Designing a minibinder for tick acyl-coenzyme A thioesterase 13

The target is acyl-coenzyme A thioesterase 13 from ticks (Ixodoidea), of an enzyme family that hydrolyses acyl-CoA thioesters. The site considered here spans helices near its N-terminus and neighbouring strands and loops.

Target sequence: MAAYTLDGVRQLLQRVVSSGTFTRHFEAVRIVSAGDGKCTAEVTVNENILNNLGTMQGSFSASLVDVISTYALLTLRDVRNVSVDMNMSYVDKAVLGDMVLVEATTTKVGRSTAFLTVDIRNKKTGRLLVKGLHTKHLLNNMDYLGNKLESGATPAASSKA

Starting binder, 63 residues: MRRLTEAEYEREADRLQRRSFRLSRAYFRVKRSPRGDPGLAARLYRAWLRALRAYYALYDRRN

Computed backbone of the complex, before any changes:
């Protein structure tokens, strides 16, 4: 079973951060654990991710749901995947200086479909801020980075690396 | 075991993060090249991983 490790998802995040200026919002994101279909990240709300009302941007929350749930999936299956549906419930607000905990869990991985959930909470109080649901389609002929997977072959970890 | 001052922490964290960024970019430049040397890519990957692990070890001590 090909799967990303904690080091692997940390490397994926660093690739995102290092690719350009639009990804500056993710500089403060830290992956604290990953494995078994789960991925947990932390981020302290800083000035770069605030909206005009002084709370964490809803668009940044959606990006956290998208990215961190994808990493949770990758700890179970290293395949190319695309979003089919994302549902966001914005339950409460985070303000400058709050540390938020982003907890993604793979609910189910089928043959071609994966279902993931994400809770974003205030780390200190435990208060739920955002609830995300994410449905992804799996493209089983490629790994996540786009390398072809041979038909009928057992996924070979690092066979080409 | 010696505790770092906040300024020492910030300098070292910046150094490790910048090194990780440089190594990540170098790795993908070689990896994406049709004529890229697989041996060089492997060495860059290992260096990148070492720098990234050091960064997280420093971060974990702070938090």
């Amino acid at each position: 079973m090909a799967a990303y490790t904690l080091d692997g998802v940390r490397q994926l995040l660093q690739r995102v951060v290092s690719s350009g200026t639009f990804t500056r919002h993710f500089e403060a994101v830290r992956i604290v654990s990953a494995g078994d279909g789960k991925c947990t990240a932390e981020v302290t709300v800083n000035e770069n991710i605030l909206n005009n009302l002084g709370t964490m941007q809803g668009s940044f929350s959606a990006s956290l749901v998208d990215v961190i749930s994808t990493y949770a999936l990758l700890t179970l299956r290293d395949v190319r995947n695309v979003s089919v549906d994302m549902n966001m419930s914005y339950v409460d607000k985070a303000v400058l200086g709050d540390m938020v905990l982003v907890e993604a869990t793979t609910t189910k991985v089928g043959r071609s479909t994966a279902f993931l959930t994400v809770d974003i909470r205030n780390k200190k109080t435990g208060r739920l801020l955002v609830k995300g649901l994410h449905t992804k389609h799996l493209l089983n002929n490629m790994d996540y980075l786009g390398n072809k997977l041979e038909s009928g072959a057992t996924p070979a970890a690092s066979s080409k690396a | 075991m010696r505790r770092l001052t906040e300024a020492e922490y910030e300098r070292e964290a910046d150094r490790l993060q910048r090194r990780s960024f440089r190594l990540s970019r170098a790795y993908f430049r070689v990896k994406r090249s049709p004529r890229g040397d697989p041996g060089l890519a492997a060495r860059l990957y290992r260096a990148w991983l070492r720098a990234l692990r050091a960064y997280y070890a420093l971060y974990d001590r702070r938090n």

All structures and binding effects described here come from prediction, not laboratory measurement. Each variant is compared with the reference, the best design so far. Initially this is the starting binder, which has two helices and no reliably modelled position on the target. Mutations always refer to the binder.

1. Problem: Does Ser20 to Arg, in helix 1, leave the target bound more firmly? Solution: No, less firmly, by prediction. A small polar side chain becomes long and positive, but neither design docks reliably, so contacts cannot explain the decline. Ser20 stays.

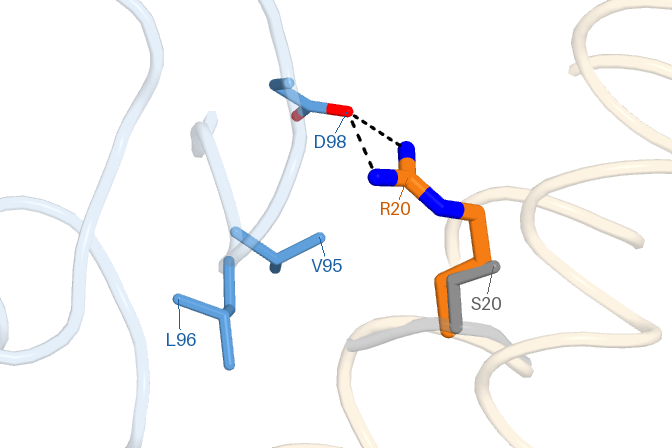
Ser20 to Arg near target Val95, Leu96 and Asp98, with the old side chain gray, the new one orange and target residues blue. Throughout, dashed lines are the polar contacts of just the one model drawn; the text counts only contacts that most of the models share.

2. Problem: Would Trp48 to Val, in helix 2, be worth keeping? Solution: No, predicted binding declines. Valine offers much less surface than tryptophan, though without a dependable pose the cause remains unclear. Trp48 stays.

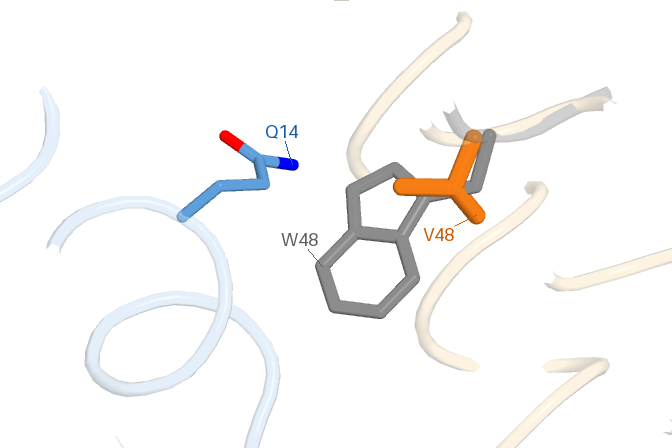
Trp48 to Val near target Gln14.

3. Problem: Is binding preserved with Tyr45 to Ile, Tyr55 to Met and Tyr59 to Arg? Solution: No, it is predicted to fall. Helix 2 loses three aromatic rings, docking remains uncertain, and no single mutation can be blamed. None is kept.

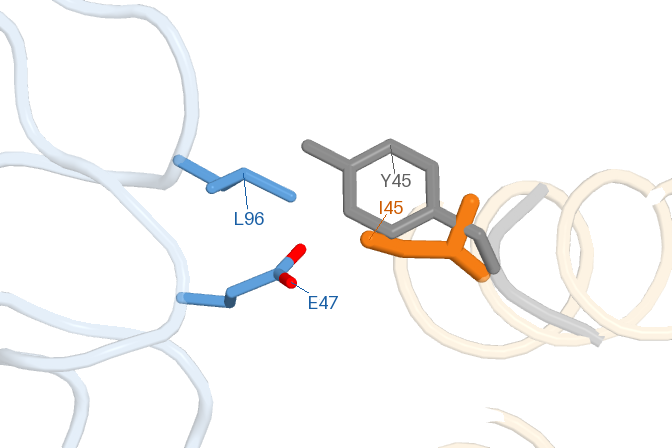
Tyr45 to Ile near target Glu47 and Leu96.

4. Problem: Do Tyr27 to Phe and Tyr55 to Phe give a firmer hold? Solution: Yes, the model predicts so, and a credible pose appears. Each mutation removes a hydroxyl. Phe55 in helix 2 rests against target Arg30, while Phe27 in helix 1 makes no consistent contact. Their effects are not separated here, and both enter the reference.

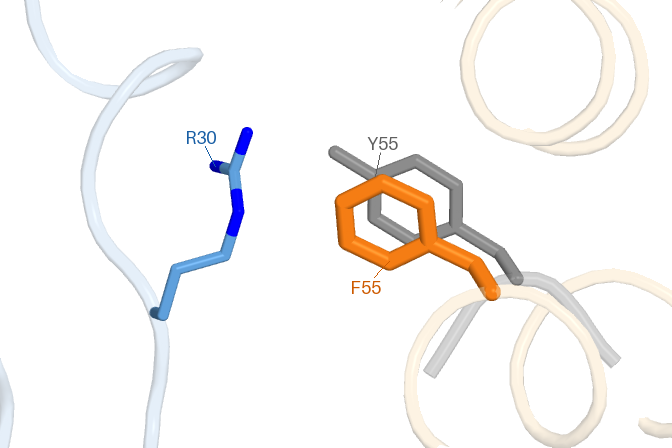
Tyr55 to Phe beside target Arg30.

5. Problem: Is Tyr56 to Asp, in helix 2, worth adopting? Solution: Yes, predicted binding improves. Tyrosine lay against target Arg10 and Arg30 and hydrogen-bonded to the Ile31 backbone. Aspartate instead forms a salt bridge with Arg10, plausibly suiting this positive patch better. The binder also shifts: its Tyr9 gains target Glu42 and Met99, its Tyr59 leaves Arg30 and Glu42, and its Leu49 leaves Asp7. Asp56 is carried forward.

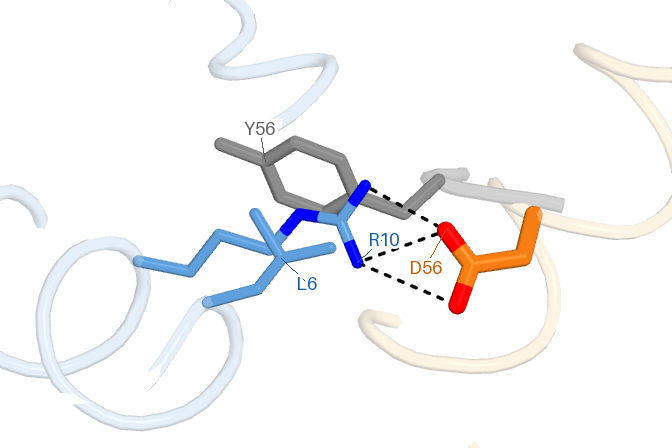
Tyr56 to Asp beside target Leu6 and Arg10.

6. Problem: Does binding hold up under Leu49 to Phe, in helix 2? Solution: No, it drops sharply in the prediction. Leucine sits against target Gln11, whereas the phenylalanine variant has no reliable placement. The rigid ring may be too bulky. Leu49 stays.

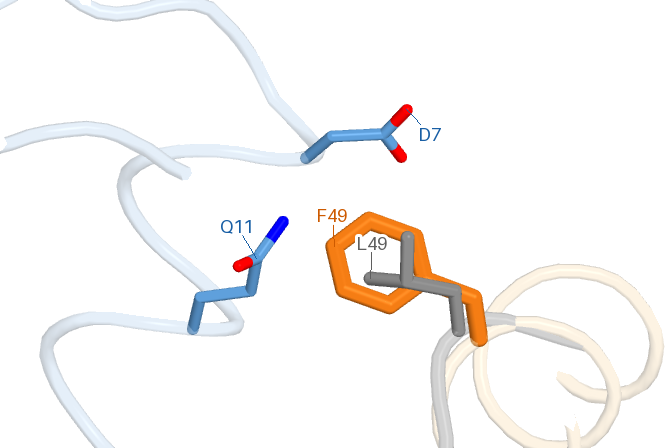
Leu49 to Phe near target Asp7 and Gln11.

7. Problem: Does Leu52 to Phe, in helix 2, tighten binding? Solution: No, predicted binding is far weaker. Leucine nestles against target Arg10, which also hydrogen-bonds to its backbone. With phenylalanine the pose becomes uncertain, perhaps because the ring disturbs this close approach. Leu52 stays.

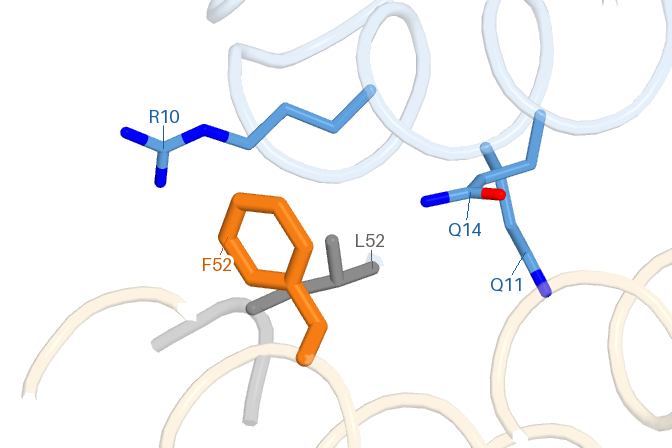
Leu52 to Phe near target Arg10, Gln11 and Gln14.

8. Problem: Would Gln17 to Phe, in helix 1, be worth retaining? Solution: No, computed binding declines steeply. Glutamine hydrogen-bonds to the backbone of target Glu27 and Val29 and leans on Arg30. A phenyl ring cannot make those bonds, which may explain why dependable docking disappears. Gln17 stays.

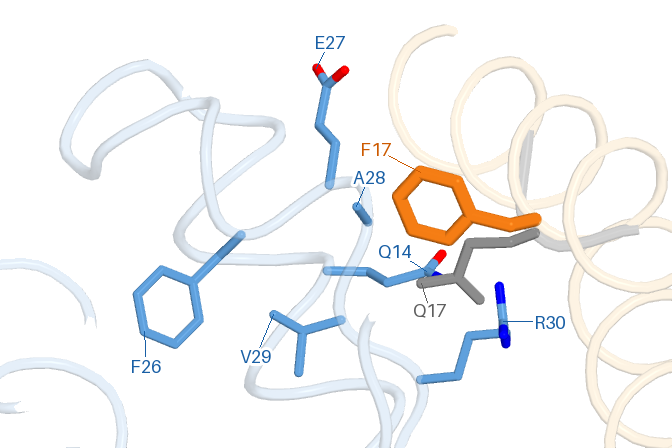
Gln17 to Phe near target Glu27, Val29 and Arg30.

9. Problem: Is binding maintained with Arg25 to His, in helix 1? Solution: No, the model has it greatly reduced. Arginine forms a salt bridge with target Glu27, despite lying near the positive Arg24. Histidine, shorter and mostly neutral, probably cannot replace it, and no clear pose remains. Arg25 stays.

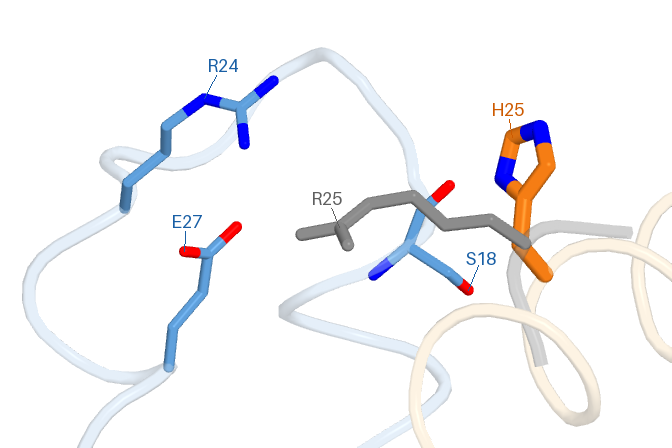
Arg25 to His near target Ser18, Arg24 and Glu27.

10. Problem: Does Arg25 to Leu hold the target more firmly? Solution: No, much less firmly in the model. Leucine removes any repulsion from target Arg24 but cannot pair with Glu27, and docking is unreliable. Both substitutions suggest that arginine's charge or reach outweighs the repulsion, and it is retained.

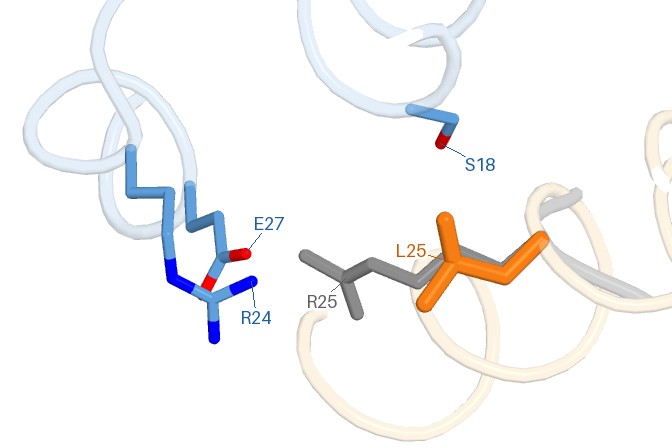
Arg25 to Leu near target Ser18, Arg24 and Glu27.

11. Problem: Are Arg2 to Pro, Glu6 to Pro and Glu10 to Asp worth keeping? Solution: Yes, predicted binding improves. Position 2, in a loop, has no lasting contact before or after. In helix 1, Pro6 loses glutamate's faint touch on target Lys124. Asp10 keeps the Arg30 salt bridge, Thr44 hydrogen bond and Met99 contact, with less packing against Thr44. These contacts do not explain the gain, though prolines might stiffen the N-terminus. All three join the reference, with none individually credited.

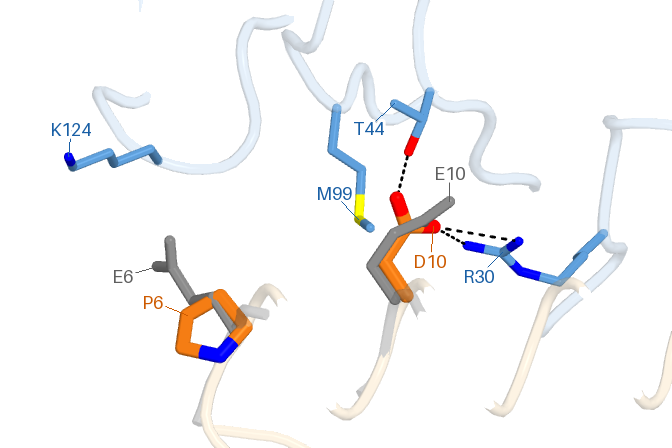
Glu10 to Asp and Glu6 to Pro, with target Arg30, Thr44, Met99 and Lys124.

12. Problem: Is binding preserved when Leu49 to Phe is made in this updated reference? Solution: No, it is again predicted to fall sharply. Leucine's contact with target Gln11 gives way to uncertain docking, strengthening the inference that space is limited. Leu49 stays.

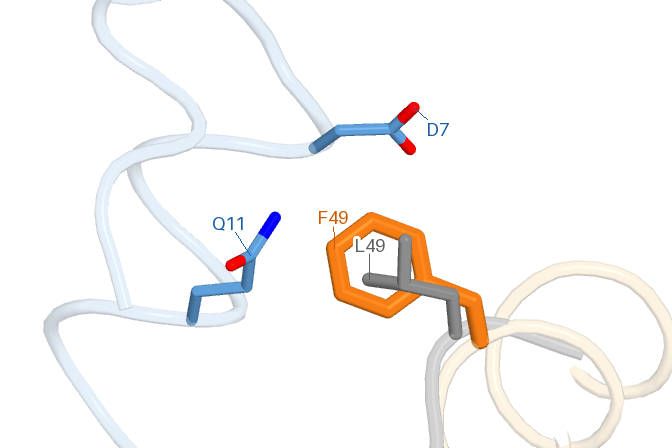
Leu49 to Phe in the updated binder, near target Asp7 and Gln11.

13. Problem: Does Tyr9 to Phe, in helix 1, strengthen the hold? Solution: No, the computed hold is far weaker. Tyrosine lies against target Glu42 and Met99 and hydrogen-bonds to Glu42. Removing only the hydroxyl leaves no trustworthy pose, suggesting that this bond is an anchor. Tyr9 stays.

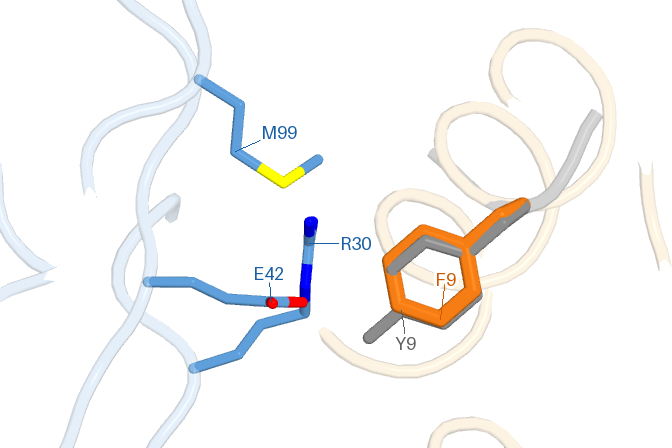
Tyr9 to Phe near target Arg30, Glu42 and Met99.

14. Problem: Is returning Phe55 to Tyr worthwhile? Solution: No, predicted binding declines greatly. Phenylalanine fits against target Arg30 and Val32, and with tyrosine the placement becomes doubtful. The hydroxyl may be crowded or buried without a partner. This isolates one mutation from variant 4 and supports keeping Phe55.

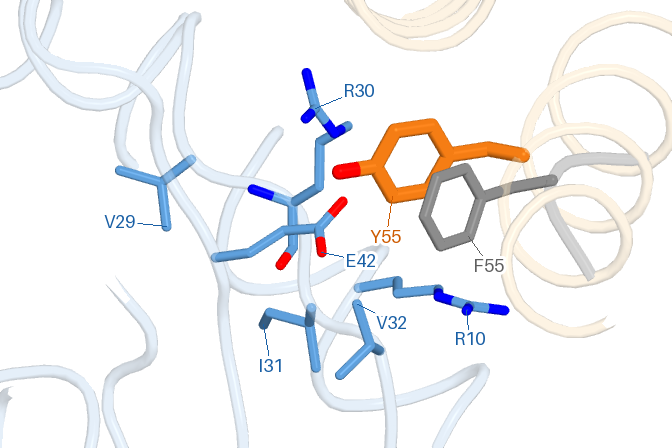
Phe55 to Tyr near target Arg30, Ile31 and Val32.

15. Problem: Is binding retained with Ala13 to Arg, Phe21 to Tyr and Leu52 to Met? Solution: No, it is predicted to be much reduced, with no settled pose. In helix 1, Ala13 touched target Arg30 and Phe21 covered Gln14, Val17 and Glu27; in helix 2, Leu52 met Arg10. An arginine beside Arg30 could bring crowding and repulsion, but the three effects cannot be separated. None is kept.

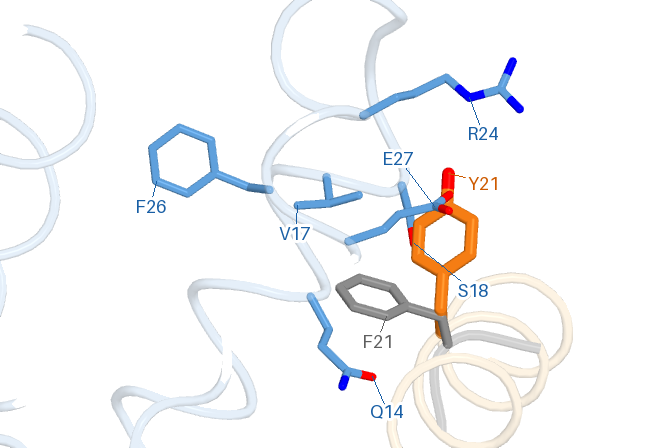
Phe21 to Tyr near target Gln14, Val17 and Glu27.

16. Problem: Does Phe21 to Asn leave the target more firmly bound? Solution: Yes, according to the prediction. The ring's packing gives way to hydrogen bonds with target Gln14 and the Glu27 backbone, so a small amide appears to suit this polar spot. Binder Ser24 switches its hydrogen bond from target Ser18 to Gln14, binder Ser20 releases Gln14, and binder Phe28 now contacts it. Binder Arg25 is also no longer close to target Arg24. Asn21 is carried forward.

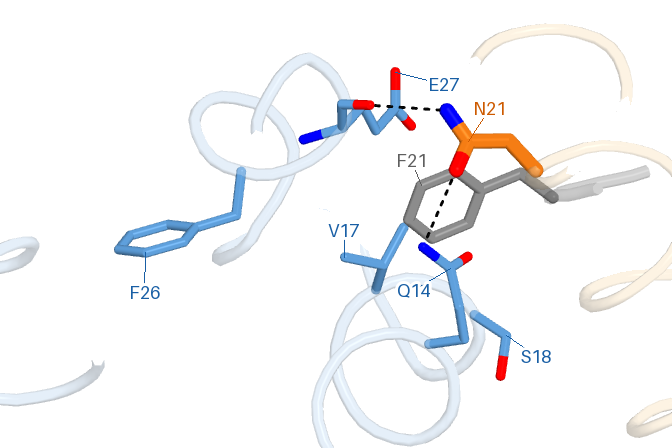
Phe21 to Asn beside target Gln14, Val17 and Glu27.

17. Problem: Would Phe28 to Thr, in helix 1, be worth adopting? Solution: No, modelled binding falls steeply. The ring spans target Gln14, Arg15 and Ser18. Threonine is probably too small to cover that surface, and the variant docks unreliably. Phe28 stays.

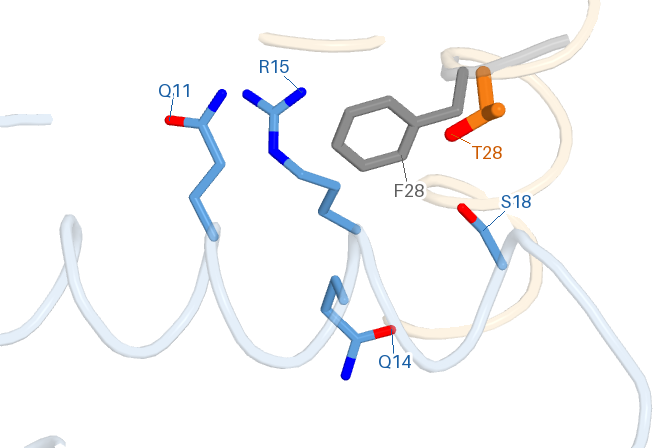
Phe28 to Thr near target Gln14, Arg15 and Ser18.

18. Problem: Is binding preserved with Arg62 to Gln, at the end of helix 2? Solution: It is preserved and improved, by prediction. Arginine sat near target Lys123, and neutral glutamine, with no persistent contact of its own, likely relieves that repulsion. Binder Asn63 gains a hydrogen bond to Lys123, while binder Gln17 loses its bond to the Val29 backbone. Gln62 is kept.

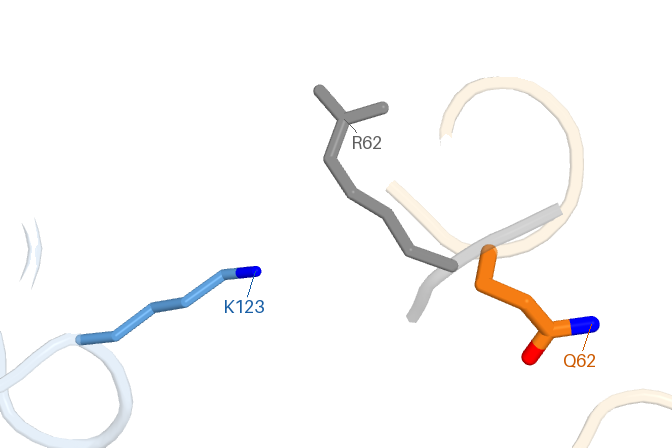
Arg62 to Gln near target Lys123.

Variant 18 is the best design overall, with a confidently modelled interface and far better predicted binding than the start. It carries Pro2, Pro6, Asp10, Asn21, Phe27, Phe55, Asp56 and Gln62.

Final binder: MPRLTPAEYDREADRLQRRSNRLSRAFFRVKRSPRGDPGLAARLYRAWLRALRAFDALYDRQN

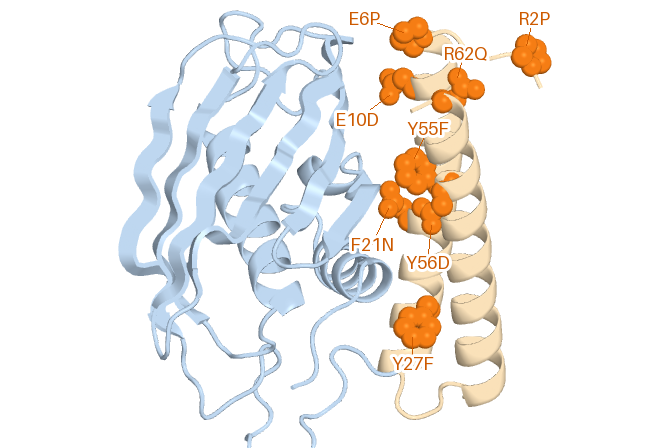
The final complex, with the target pale blue, the binder pale orange and side chains that differ from the start as orange spheres.

On this target, the predictions favor acidic partners for two arginines: binder Asp10 for target Arg30, and binder Asp56 for target Arg10. Close packing surrounds these pairs, with binder Ala13, Gln17 and Phe55 against Arg30 and binder Leu52 against Arg10. They also favor hydrogen bonding from binder Tyr9 to target Glu42 and from a small amide at position 21 to target Gln14 and the Glu27 backbone. Broad rings cover the target's first helix, with binder Phe28 over Gln14, Arg15 and Ser18 and binder Trp48 over Arg10, Gln11 and Gln14. Arginine is preferred at binder position 25, although in the final model it rests on target Ser18 without its earlier salt bridge.

The predictions argue against phenylalanine at binder positions 17, 49 and 52, shrinking the ring at 28, and a positive charge at 62 beside target Lys123. Hydroxyls need judging site by site: the models favor keeping one at binder position 9 and leaving it off at 55.